# Nanobody substitutions against ferrous iron transport protein A

The target is ferrous iron transport protein A from Allomuricauda, a small protein associated with bacterial iron uptake.

Target sequence: MATVADLTQGQKGIIKDFAEHVLPIKLLELGCLPGNSIELIQVAPLNDPIYINLSGSHIAIRRSLAELIELDIIEETQAL

Starting nanobody: QVQLAESGGGLVQPGGSLRLSCSASGGDFDDLSFGWYRQAPGKQRELVASIEDADTGYTNYADSVKGRFTISRDNVEKRVYLEMNNLKPEDTAVYYCNALDIMNDYWGQGTQVTVSS

The site spans target residues H21–L27, a patch around L46–Y51, and H58–L68. Numbering runs sequentially along each chain, without an antibody scheme. All structures and binding changes here are computed, not observed.

Each step modifies the parent, the best design so far. Substituted residues belong to the binder, and the residues they contact belong to the target.

## Step 1: S33L and D105Y

S33 in CDR1 hydrogen-bonds to R62, while D105 in CDR3 grazes Y51. Would the S33L/D105Y variant bind better or worse than the parent?

Prediction: worse. No reliable pose emerges. Losing serine's hydroxyl may matter, but neither substitution is tested alone.

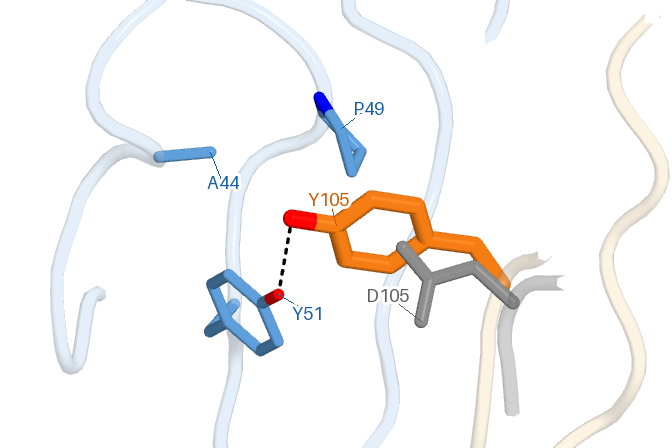
D105Y near target A44, P49 and Y51, with the old side chain gray, the new one orange and target residues blue. In every panel, a dashed line is a polar contact in that particular model; the discussion ignores those that don't recur across predictions.

## Step 2: A99D

A99 in CDR3 only brushes R62. Can A99D be regarded as beneficial for engaging the target?

Prediction: no, it is detrimental. The model cannot place the binder with confidence. Proximity to arginine apparently does not guarantee that an acid fits.

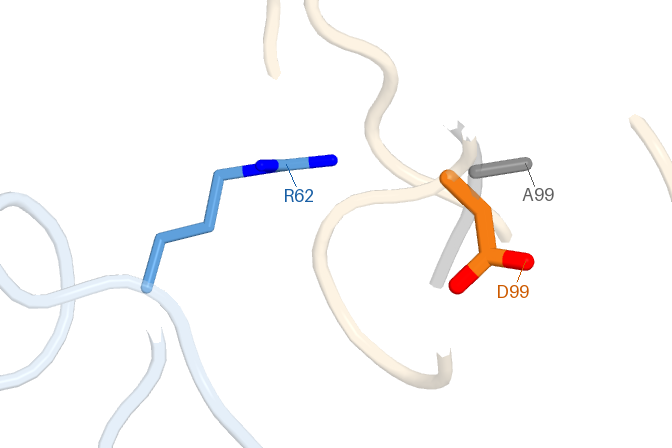
A99D, overlaid on the parent's pose, near target R62.

## Step 3: N98Y

N98 in CDR3 hydrogen-bonds to R62. Would swapping in N98Y be an upgrade for binding?

Prediction: no, a downgrade. The binding arrangement becomes uncertain, perhaps because tyrosine is too bulky to replace a short polar partner for arginine.

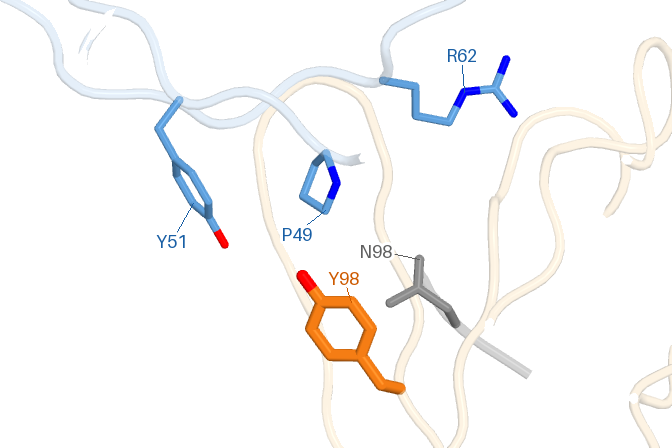
N98Y with target P49, Y51 and R62.

## Step 4: S33P and I102Y

S33 hydrogen-bonds to R62. I102 in CDR3 rests against K26 and I59 and forms a backbone hydrogen bond with A60. Would S33P with I102Y bind better or worse?

Prediction: neither; about the same. P33 loses the hydrogen bonds, while Y102 keeps the old contacts and adds L27, L30 and I61. The loss and gain may cancel.

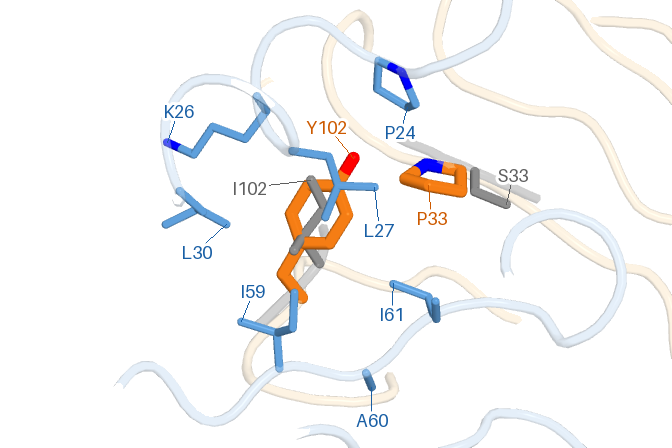
I102Y and S33P, with target residues including K26, L27, L30, I59 and I61.

## Step 5: L100P

L100 in CDR3 packs against P49, I61 and R62. Is L100P beneficial?

Prediction: no, it is detrimental. No dependable pose results. Proline probably sacrifices leucine's reach and constrains the loop.

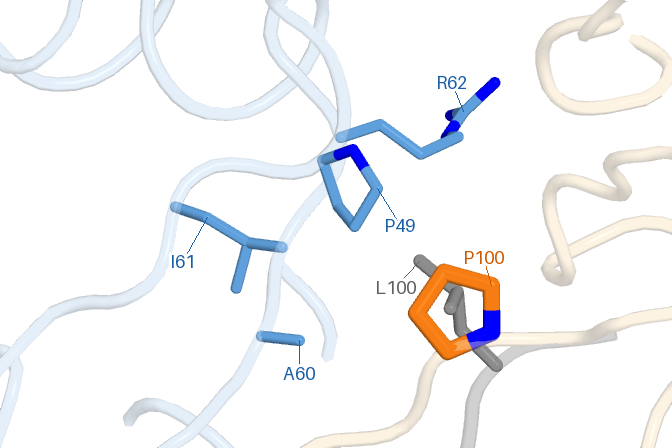
L100P with target P49, A60, I61 and R62.

## Step 6: G35A and Y58S

G35 in CDR1 grazes R62, and Y58 in CDR2 lies against V22 and L68. Suppose G35A and Y58S go in together. Is that an upgrade?

Prediction: no, more of a wash. A35 still grazes R62, S58 makes no lasting contact, and binder Y37 loses its hydrogen bond to R62. The ring at 58 seems dispensable here.

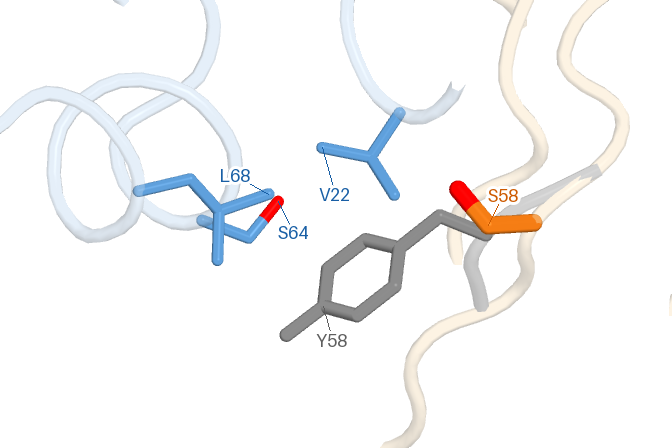
Y58S with target V22, S64 and L68.

## Step 7: D55E and M103L

Neither D55 in CDR2 nor M103 in CDR3 contacts the target consistently. Would D55E with M103L bind better or worse?

Prediction: about the same. E55 skims I25, and L103 skims H58 and I59, probably too lightly to matter.

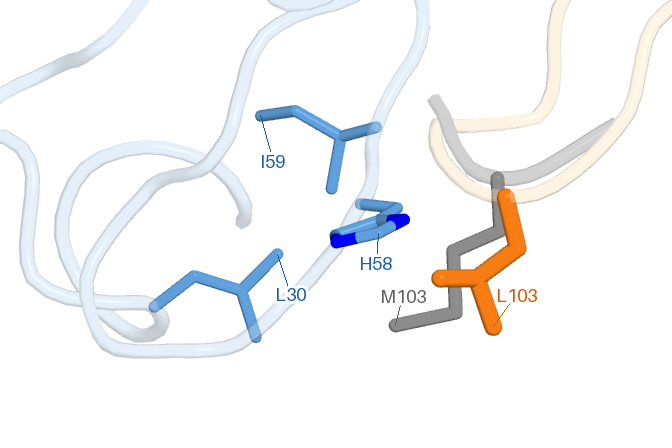
M103L with target L30, H58 and I59.

## Step 8: L100E and I102E

L100 meets P49, I61 and R62, while I102 meets K26, I59 and A60. Can L100E with I102E be regarded as beneficial?

Prediction: no, the pair is detrimental. The model finds no convincing pose. Despite the target's nearby positive charges, burying carboxylates against a largely nonpolar surface is probably costly.

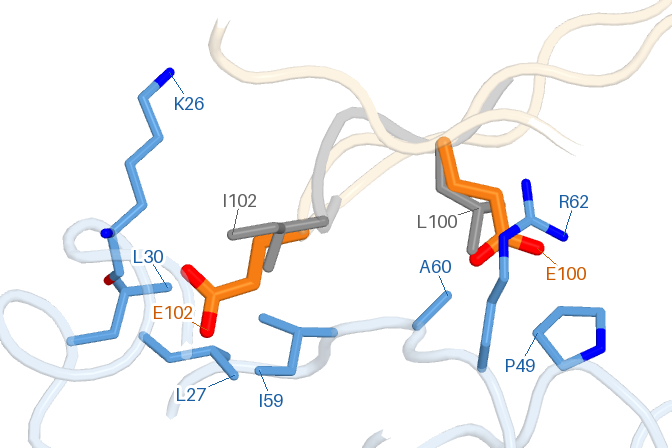
I102E and L100E, overlaid on the parent's pose, near target residues including K26, P49, I59 and R62.

## Step 9: I102L

I102 packs against K26 and I59, its backbone bonded to A60. Would I102L be an upgrade?

Prediction: yes, a large upgrade, and this becomes the parent. L102 retains K26 and A60 but leaves I59. Binder S33 gains packing with R62 and binder W107 with L46, while binder Y37 loses its bond to R62. Removing isoleucine's branch near the backbone may let the binder settle differently, though the contacts do not explain so large a gain.

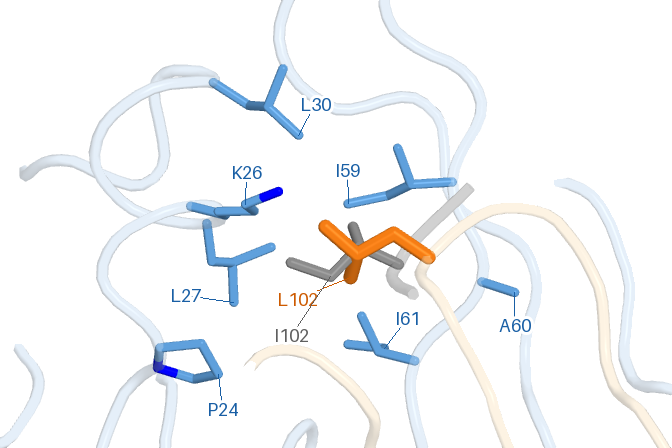
I102L with target residues including K26, I59 and A60.

## Step 10: Y58W

Y58 now rests on S64 and L68. Would the Y58W variant bind better or worse?

Prediction: worse. W58 keeps only L68, and binder E52 loses contact with L65, although binder T56 gains P24. The larger ring may disturb neighboring CDR2 packing.

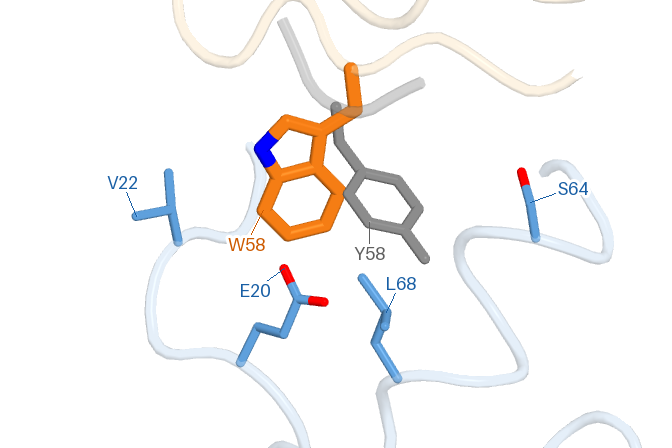
Y58W with target E20, V22, S64 and L68.

## Step 11: D53V and L102W

D53 in CDR2 packs against P24; L102 contacts K26 and bonds to A60. Is D53V with L102W beneficial?

Prediction: yes, and both carry forward. V53 stays on P24, while W102 keeps the old contacts and adds P24, L27, I61 and L65. Binder D55 and Y58 gain hydrogen bonds to the backbones of I25 and V22, respectively, though some packing elsewhere is lost. Both substitutions plausibly suit this hydrophobic surface, but their contributions cannot be separated.

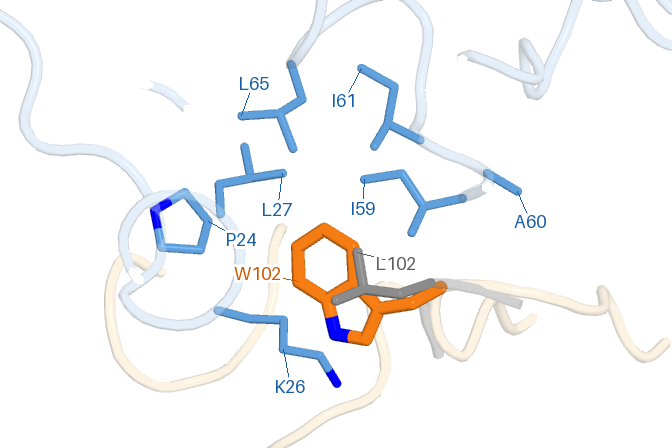
L102W with target P24, K26, L27, I59, A60, I61 and L65.

## Step 12: N98D

N98 hydrogen-bonds to R62. Suppose N98D goes in. Is that an upgrade?

Prediction: yes, an upgrade, giving the new parent. D98 forms a salt bridge with R62. Unlike tyrosine, aspartate preserves asparagine's size, and its complementary charge likely explains the gain.

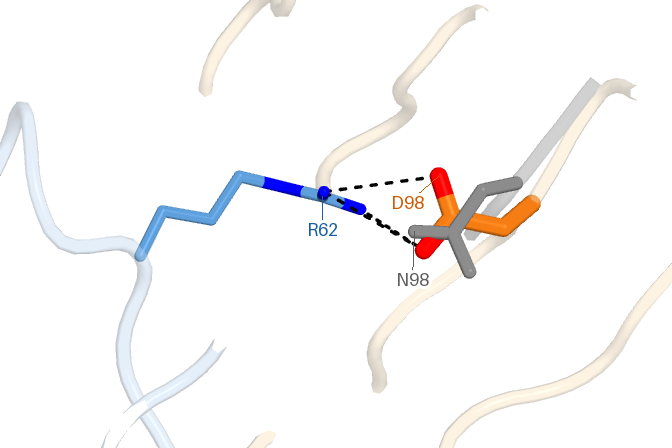
N98D with target R62.

## Step 13: G35Y and E52D

G35 lightly touches R62, and E52 in CDR2 packs against L65. Would G35Y with E52D bind better or worse?

Prediction: far worse. Y35 packs against D48 and R62 and hydrogen-bonds to D48, while D52 trades L65 for a salt bridge with R62. Binder Q44 loses L46, and binder D55 loses its packing on I25. Crowding around R62 is possible, but neither substitution can be singled out.

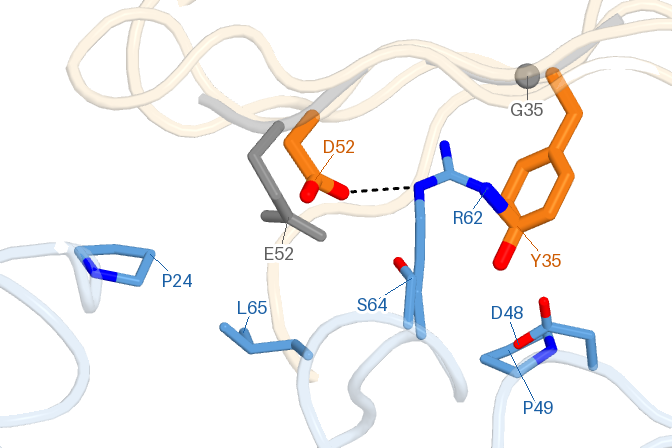
G35Y and E52D with target residues including D48, R62 and L65.

## Step 14: Y58L

Y58 lies against V22 and L68. Can Y58L be regarded as beneficial?

Prediction: no, it is inconsequential. L58 only brushes those residues, and binder T56 loses V22. As with serine, a smaller side chain seems tolerated.

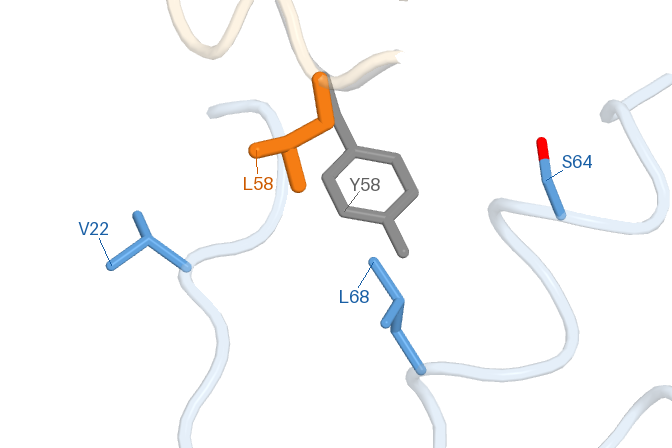
Y58L with target V22, S64 and L68.

## Step 15: E52F

E52 packs against L65. Would swapping in E52F be an upgrade?

Prediction: no, a large downgrade. F52 reaches P24, S64, L65 and L68, but binder Q44 loses L46 and binder T56 loses P24. The ring may shift the binder, or glutamate's charge may be missed near R62.

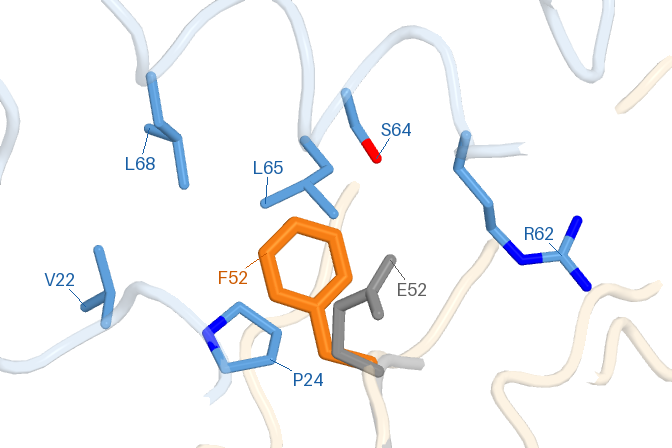
E52F with target V22, P24, R62, S64, L65 and L68.

## Step 16: L100P

In the current parent, L100 packs against P49, A60, I61 and R62. Would L100P bind better or worse here?

Prediction: far worse. P100 retains only R62. Binder D105 picks up P49, but binder D31 loses its salt bridge with K26, among other shifts. Together with step 5, this suggests that leucine anchors the loop.

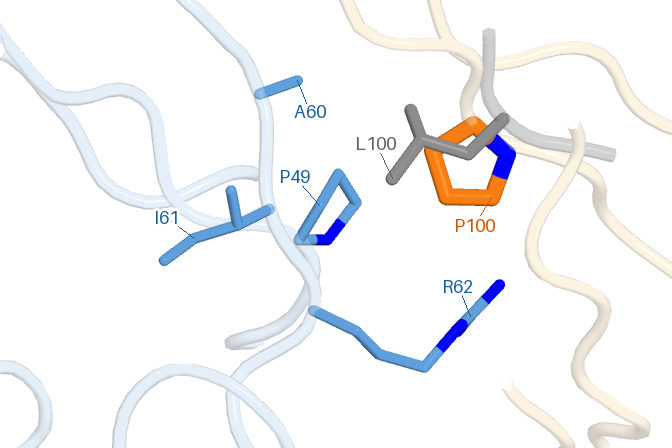
L100P with target P49, A60, I61 and R62.

## What this target wants from a binder

The best design comes from step 12 and carries D53V, N98D and I102W relative to the start. It is predicted to bind far better than the starting nanobody, with a confidently modelled interface.

Final nanobody: QVQLAESGGGLVQPGGSLRLSCSASGGDFDDLSFGWYRQAPGKQRELVASIEVADTGYTNYADSVKGRFTISRDNVEKRVYLEMNNLKPEDTAVYYCDALDWMNDYWGQGTQVTVSS

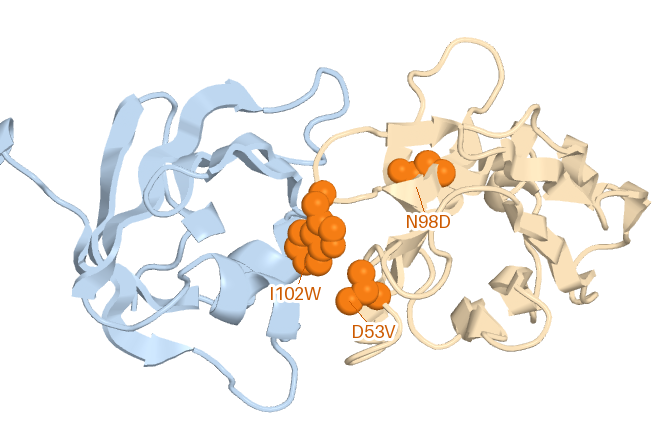
The final complex, with the target pale blue, the binder pale orange and side chains that differ from the start as orange spheres.

The predictions favor a hydrophobic CDR3 with precisely placed charge. Binder position 100 suits leucine, covering target P49 and A60–R62. Position 102 suits leucine or, alongside V53, tryptophan, which spans target P24, K26, L27, I61 and L65 while its backbone bonds to A60. Position 98 suits a short acid facing target R62.

Around this core, binder S33 hydrogen-bonds to target R62, D31 pairs with target K26, and CDR2 covers target V22–I25, with E52 on target L65. Framework residues Y37, Q44, R45 and W107 pack against target L46.

The predictions disfavor proline at 100, aspartate at 99, paired glutamates at 100 and 102, tyrosine at 98, phenylalanine at 52, tryptophan at 58, and the combinations S33L/D105Y and G35Y/E52D. Added contacts alone do not ensure better predicted binding.